Scientist: The target is a post-transcriptional regulator from Priestia koreensis.

Target sequence: MPMYEEDYKRLLPVIQSKVEEFKLFGYGHVEFEEIWSFLCNKKWKKEKAVPPLYQAVNDVLSTKISDVMNYMTMESFKSSASTKMSDLGDLSDLFS

Starting minibinder: MKKLSKKDKIKLFKIIINQLLIVLNQMKQEKGPDKKEVKGMLKIIINVLEKGIKEFKDDPKIKKTLKKEKKVVKKKLKKVD

Predicted complex (target, then binder):
Amino acid sequence: MPMYEEDYKRLLPVIQSKVEEFKLFGYGHVEFEEIWSFLCNKKWKKEKAVPPLYQAVNDVLSTKISDVMNYMTMESFKSSASTKMSDLGDLSDLFS
Amino acid sequence: MKKLSKKDKIKLFKIIINQLLIVLNQMKQEKGPDKKEVKGMLKIIINVLEKGIKEFKDDPKIKKTLKKEKKVVKKKLKKVD
């Protein structure tokens, strides 16, 4: 189950609309979970909680593909730097 | 970034508005409405409608419909106070 399950369920419709948005722009590989991870671990990191629903909705709507792509790239670098087992092959293809 | 066709822009706009209305309806069905949250959601919907009016400024039918919906949402926002 994802972190913040109640907020996850309430935000599901608007996050799904963002998935459709990215898909229309040709980024169909960016899925719901990548957007949710970005929000929880980057956007809302300092708040230690999901903000009030209307603010969280606004944060989802304002999320740009570049923000999520940069986050995914930085998470890939952190994984490579912290784990030698990830050096056994080209890991970029595993997350396609 | 890939440019969207007018058809795709309309599709995306409808999806966003419908999902915002689902969130608003779910919020109102919860234990007692949070006045601040309902007000905030209505303001978000108004902002999206305003962006749509600009995006579809060259389509009189769509522009007229969006202006009408914006007026309805603005009336609902005033009633929350």
């Amino acid at each position: 189950m994802p972190m913040y399950e109640e907020d996850y369920k309430r935000l599901l419709p608007v996050i799904q609309s963002k998935v459709e948005e990215f898909k229309l722009f040709g980024y169909g590989h960016v899925e719901f979970e990548e957007i949710w991870s970005f929000l929880c671990n980057k956007k809302w990191k300092k708040e230690k909680a999901v903000p009030p629903l209307y603010q969280a909705v606004n944060d989802v709507l304002s999320t740009k593909i570049s923000d999520v792509m940069n986050y995914m790239t930085m998470e890939s670098f952190k994984s490579s730097a912290s784990t030698k087992m990830s050096d056994l092959g080209d890991l970029s293809d595993l997350f396609s | 970034m890939k440019k969207l066709s007018k058809k795709d822009k309309i599709k995306l706009f409808k999806i966003i508005i419908n999902q915002l209305l689902i969130v608003l309806n779910q919020m109102k069905q919860e234990k007692g409405p949070d006045k601040k949250e309902v007000k905030g959601m209505l303001k978000i919907i108004i902002n999206v409608l305003e962006k749509g009016i600009k995006e579809f400024k060259d389509d009189p039918k769509i522009k007229k419909t969006l202006k009408k919906e914006k007026k309805v949402v603005k009336k609902k926002l005033k009633k929350v106070d």

Colleague: All structures here are modeled, so every effect on binding is a prediction rather than a measurement.

Scientist: What does E30D+I44F do to the binder?

Colleague: It scores far below the starting design, which remains the parent sequence. The binder's loop residue Glu30 forms a salt bridge with target Arg10, while Ile44 in helix 2 rests against target Tyr54, Val57 and Asn58. The mutant cannot be placed reliably. Aspartate may be too short, or phenylalanine too bulky.

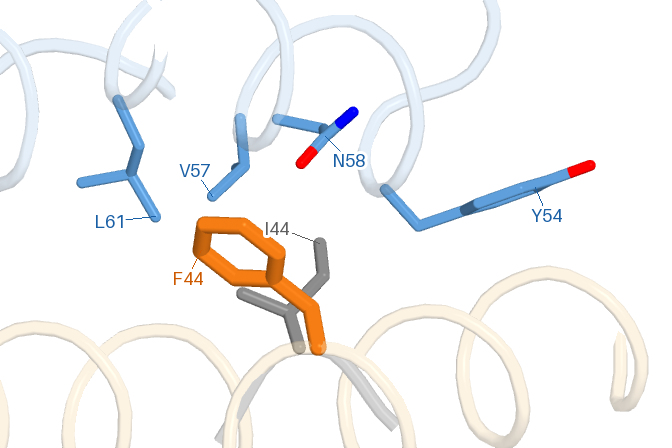
I44F overlaid on the earlier pose, with the old side chain gray, the new one orange, and target Tyr54, Val57, Asn58 and Leu61 blue. Dashes in these pictures mark polar contacts in a single prediction; the text counts only contacts that most of the models share.

Scientist: And E37A?

Colleague: The calculation disfavors it. Binder Glu37, in helix 2, lies against target Pro52, Leu53 and Tyr54 and hydrogen-bonds to the Leu53 backbone. With alanine the binding mode is uncertain, plausibly because a methyl group offers neither the reach nor a hydrogen-bond acceptor.

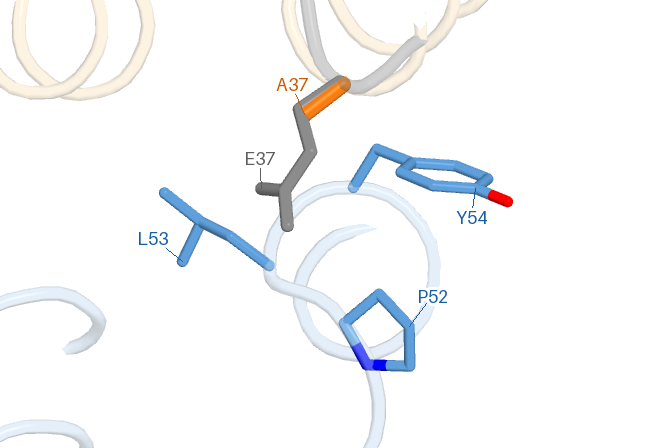
E37A overlaid on the earlier pose, beside target Pro52, Leu53 and Tyr54.

Scientist: How about I16Q+E37Y?

Colleague: That pair is strongly disfavored, with no dependable pose. Binder Ile16, in helix 1, only grazes target Ser17 and Leu61. Glutamine makes that position polar, while tyrosine replaces the Glu37 carboxylate with a large ring. Either could be responsible.

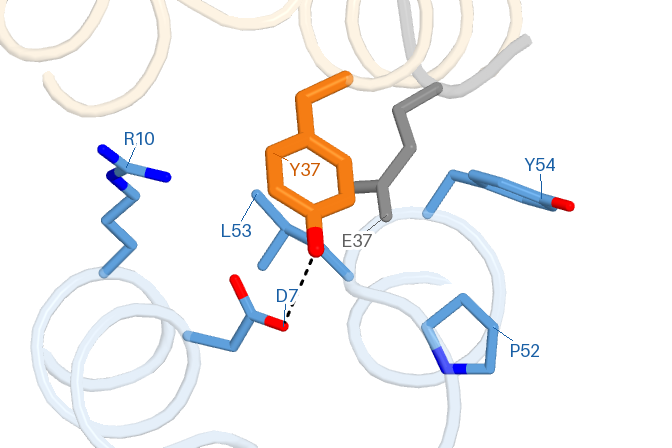
E37Y with target Asp7, Arg10, Pro52, Leu53 and Tyr54.

Scientist: What happens with K2R+K36Q?

Colleague: It scores about level with the parent sequence and is not kept. In the binder's opening loop, Arg2 retains lysine's contact with target Phe25 and adds a backbone-to-backbone hydrogen bond, while Met1 gains target Tyr27. In helix 2, Gln36 loses most of lysine's contact with target Tyr54, and Glu37 trades target Leu53 and Tyr54 for a salt bridge to Arg10. The gains and losses may cancel.

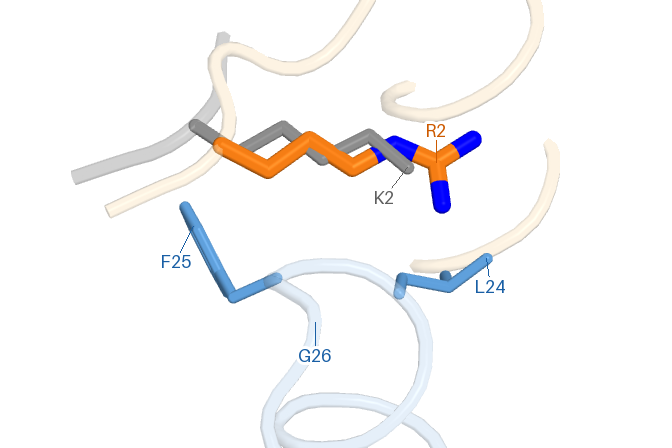
K2R with target Leu24, Phe25 and Gly26.

Scientist: And L4V+L12S?

Colleague: This mutant scores far below the parent sequence. The binder's loop residue Leu4 covers target Leu24 and Phe25, and Leu12 in helix 1 meets target Glu21 and Leu24. Shrinking both, and making one polar, probably weakens the hydrophobic packing, though no trustworthy pose emerges.

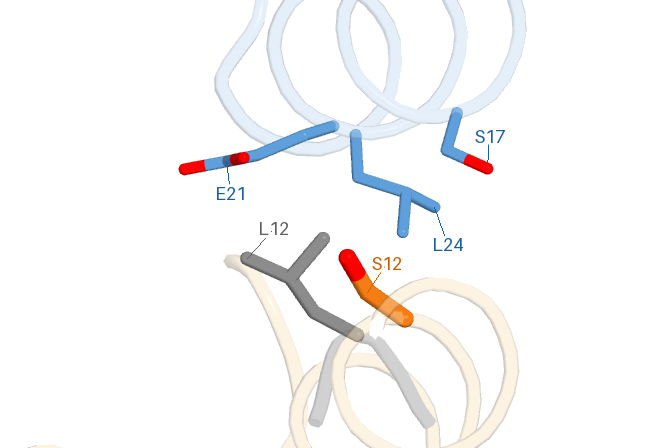
L12S with target Ser17, Glu21 and Leu24.

Scientist: What about L4I+V48S?

Colleague: It is disfavored, and its placement is unclear. Isoleucine branches closer to the backbone than leucine and may fit target Leu24 and Phe25 less well. Binder Val48, in helix 2, only brushes target Leu61, but serine there might disturb the binder's own packing.

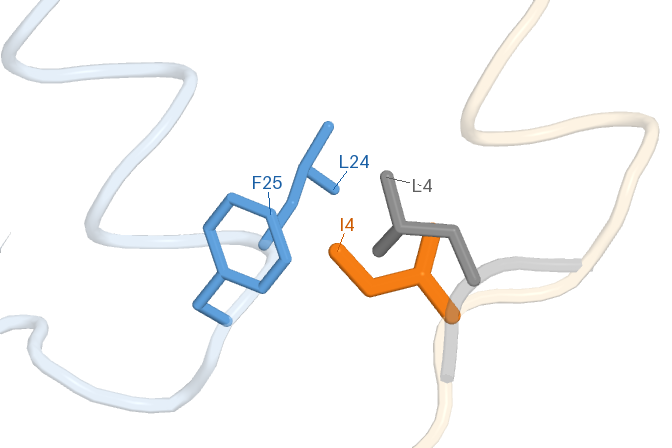
L4I with target Leu24 and Phe25.

Scientist: How does L12A+G40L fare?

Colleague: The calculation strongly disfavors it and finds no convincing pose. Alanine removes most of the side chain that meets target Glu21 and Leu24. Binder Gly40, in helix 2, just reaches target Tyr54, so leucine might crowd that ring.

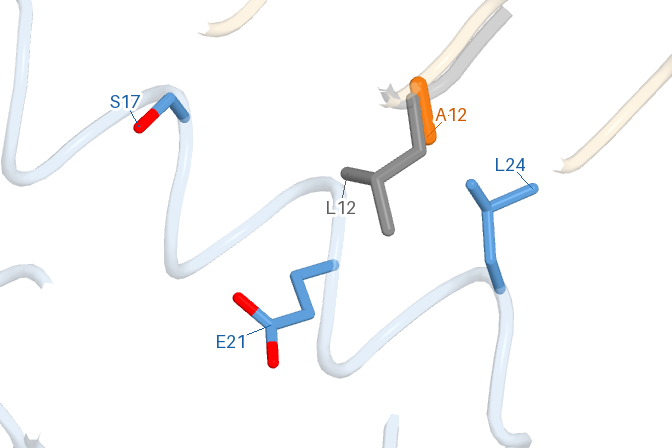
L12A overlaid on the earlier pose, beside target Ser17, Glu21 and Leu24.

Scientist: And D8E+E30Q?

Colleague: It scores above the parent sequence and replaces it. In helix 1, Glu8 skims target Leu24, as aspartate does. Gln30 gives up the salt bridge to target Arg10, which binder Glu37 takes over while losing its hydrogen bond to target Leu53 and its contact with Tyr54. The bridge from position 30 seems dispensable, but these contacts do not clearly explain the gain.

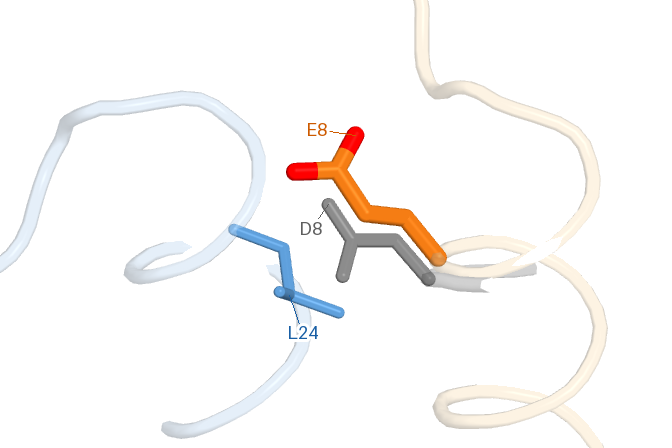
D8E with target Leu24.

Scientist: What does E8Q+I16F do?

Colleague: It falls far below the new parent sequence, without a reliable pose. Both helix 1 positions start with only slight contact, Glu8 with target Leu24 and Ile16 with target Ser17 and Leu61. The lost charge or the added bulk could be the cause.

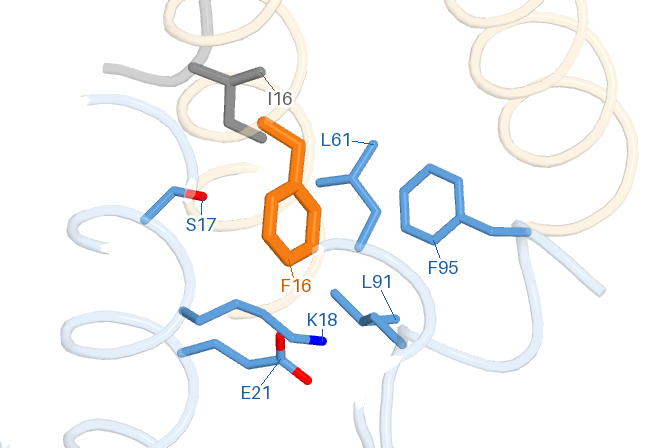
I16F with target Ser17, Lys18, Glu21, Leu61, Leu91 and Phe95.

Scientist: And M1V+E37F?

Colleague: This is heavily disfavored, and its docking is uncertain. The binder's terminal Met1 lies against target Phe25, Tyr27 and Ile65, which valine may not reach. Phenylalanine cannot reproduce the salt bridge from Glu37 to target Arg10.

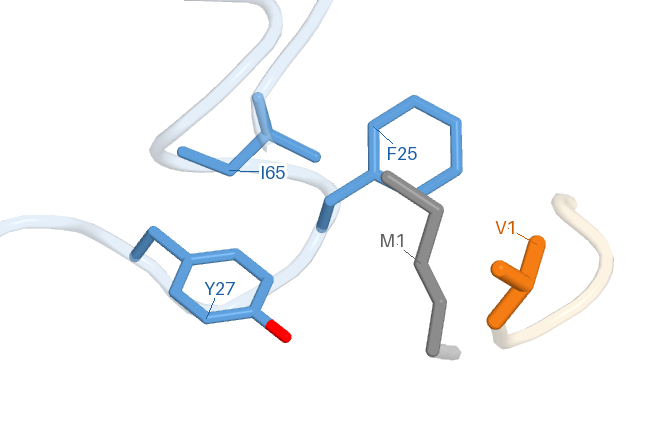
M1V overlaid on the earlier pose, beside target Phe25, Tyr27 and Ile65.

Scientist: What about I16F alone?

Colleague: It scores far below the parent sequence, again with no settled pose, so it does the damage even without E8Q. Despite isoleucine's faint contact with target Ser17 and Leu61, there may be no room here for an aromatic ring.

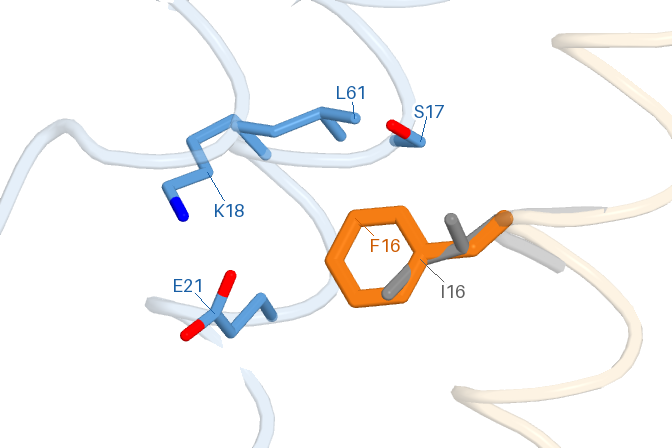
I16F with target Ser17, Lys18, Glu21 and Leu61.

Scientist: How about L4V+E8Q?

Colleague: The calculation disfavors it. Val4 still meets target Leu24 and Phe25, and Gln8 sits more fully against Leu24, but binder Lys2 loses the hydrogen bond it makes to the Leu24 backbone in the parent sequence. Perhaps the opening loop shifts.

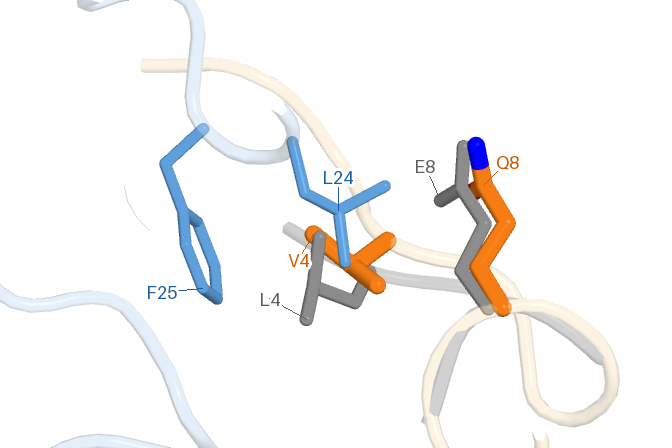
L4V+E8Q beside target Leu24 and Phe25, with the old binder overlaid on the new pose.

Scientist: And M27H+E55Q?

Colleague: It is strongly favored and becomes the parent sequence. His27, in helix 1, keeps methionine's contact with target Leu53, while position 55 in helix 2 has no lasting target contact before or after. Binder Glu37 leaves target Arg10, settles against Pro52 and hydrogen-bonds to the backbones of Leu53 and Tyr54. Backbone amides suit a carboxylate, which may explain the gain, but neither substitution can be credited alone.

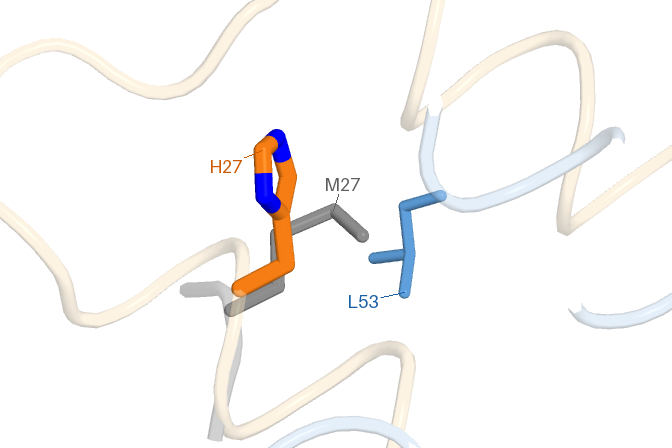
M27H with target Leu53.

Scientist: What happens with L4A+E37D?

Colleague: It scores below the parent sequence. Ala4 keeps target Leu24 but loses Phe25. Asp37 holds on to target Leu53 but loses Pro52 and Tyr54, including the Tyr54 hydrogen bond. Binder Leu12 gains target Glu20, apparently too little to offset the shorter side chains.

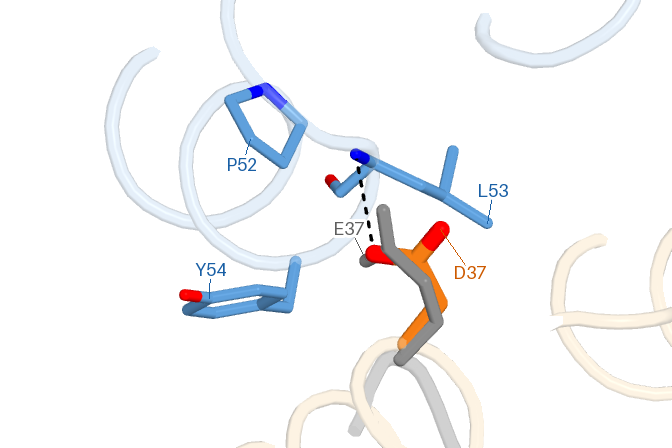
E37D with target Pro52, Leu53 and Tyr54.

Scientist: And L12P?

Colleague: The calculation strongly disfavors it and gives no credible pose. Proline lacks leucine's reach toward target Glu21 and Leu24, and with no backbone amide hydrogen it probably distorts helix 1 too.

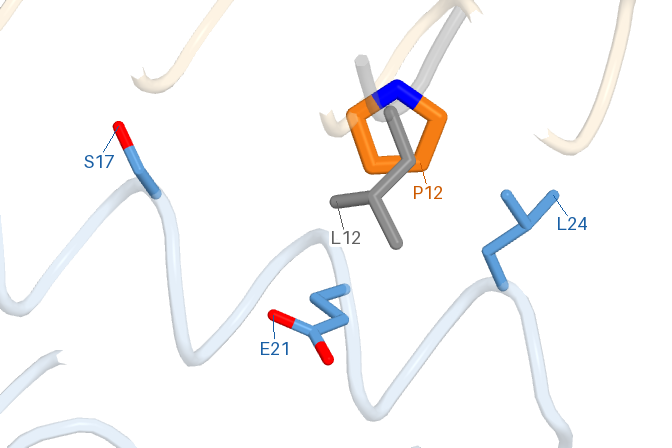
L12P with target Ser17, Glu21 and Leu24.

Scientist: How does L4F+I44H fare?

Colleague: It scores far below the parent sequence, with its placement unresolved. Rings replace branched aliphatic side chains at both sites. Phenylalanine may crowd target Leu24 and Phe25, and polar histidine may fit poorly against target Tyr54, Val57 and Asn58.

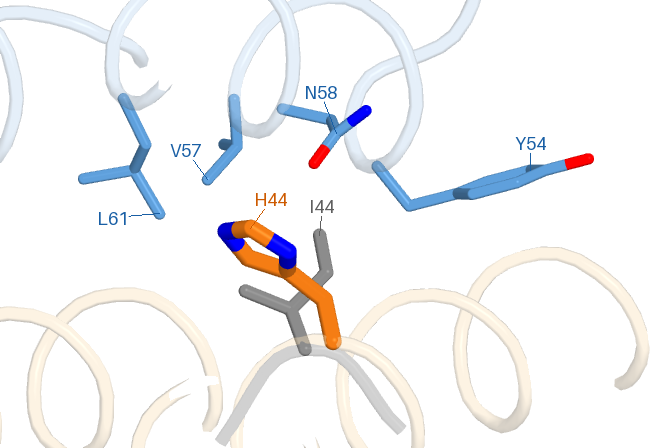
I44H overlaid on the earlier pose, beside target Tyr54, Val57, Asn58 and Leu61.

Scientist: What about K2Y+E37A?

Colleague: That mutant is strongly disfavored and cannot be positioned with confidence. Binder Lys2 touches target Phe25 and hydrogen-bonds to the Leu24 backbone, an arrangement tyrosine may upset. E37A, already disfavored alone, removes the carboxylate beside target Leu53 and Tyr54 and probably contributes.

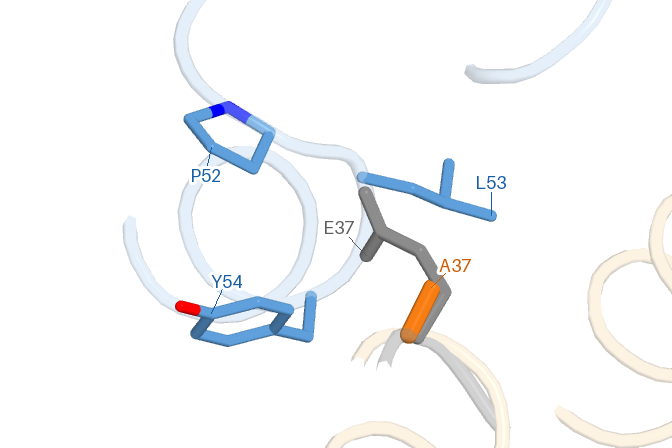
E37A with target Pro52, Leu53 and Tyr54.

Scientist: And K2L+K36R?

Colleague: It scores far below the parent sequence. Leu2 loses the hydrogen bond to target Leu24 and hardly reaches Phe25. Arg36 only brushes target Tyr54, where lysine lies against it, so keeping the charge does not preserve the packing here.

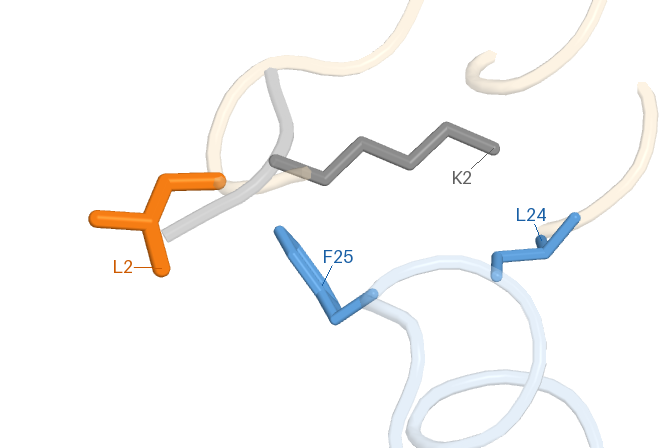
K2L with target Leu24 and Phe25.

Scientist: What does M1S do?

Colleague: It is favored by the calculation and is kept. Met1 has no persistent target contact in this parent sequence, and neither does Ser1, so contacts do not explain the gain. A small polar residue may simply suit a free chain end.

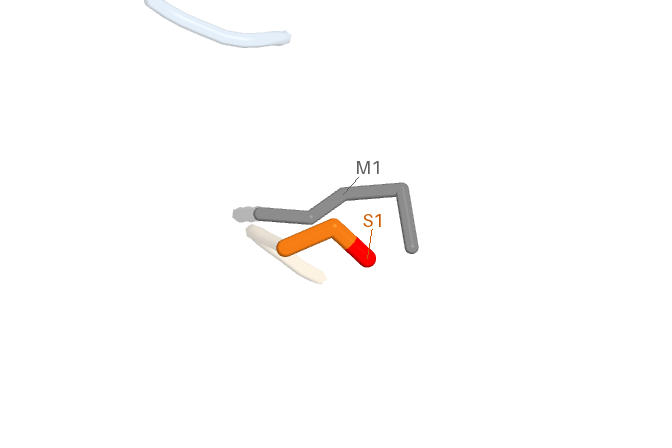
M1S, with no target residue close enough to draw.

Scientist: Which design is best overall?

Colleague: The one carrying M1S+D8E+M27H+E30Q+E55Q, which scores far above the start and has a confidently predicted interface.

Final sequence: SKKLSKKEKIKLFKIIINQLLIVLNQHKQQKGPDKKEVKGMLKIIINVLEKGIKQFKDDPKIKKTLKKEKKVVKKKLKKVD

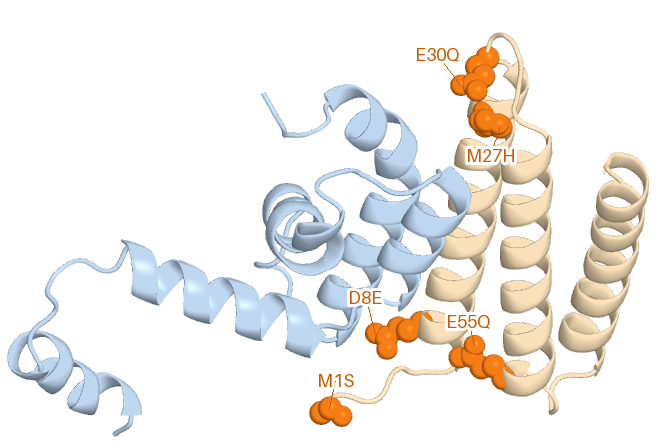
The final complex, with the target pale blue, the binder pale orange and side chains that differ from the start as orange spheres.

Scientist: So what does this target want from a binder?

Colleague: The predictions favor closely fitted aliphatic side chains, supported by hydrogen bonds to the target's backbone. Around target Leu24 and Phe25, they favor binder Leu4 and Leu12, with lysine or possibly arginine at position 2. Around target Pro52, Leu53 and Tyr54, they favor glutamate at binder position 37, apparently for both its length and its carboxylate. Binder His27, favored together with Gln55, also meets Leu53, while binder Lys36, Met41 and Ile44 cover Tyr54.

Binder Ile15, Gln19, Ile22 and Val23 line the target helix bearing Pro13, Ser17 and Glu20, and binder Leu20 meets target Leu61, though no mutant tests these positions.

The clearest things to avoid in the binder are phenylalanine at 16, proline at 12 and alanine at 37. With less certainty, because the substitutions come in pairs, the predictions also argue against reshaping Leu4, shrinking Leu12, putting leucine or tyrosine at 2, shortening Glu37 to aspartate, or placing rings at 37 or 44.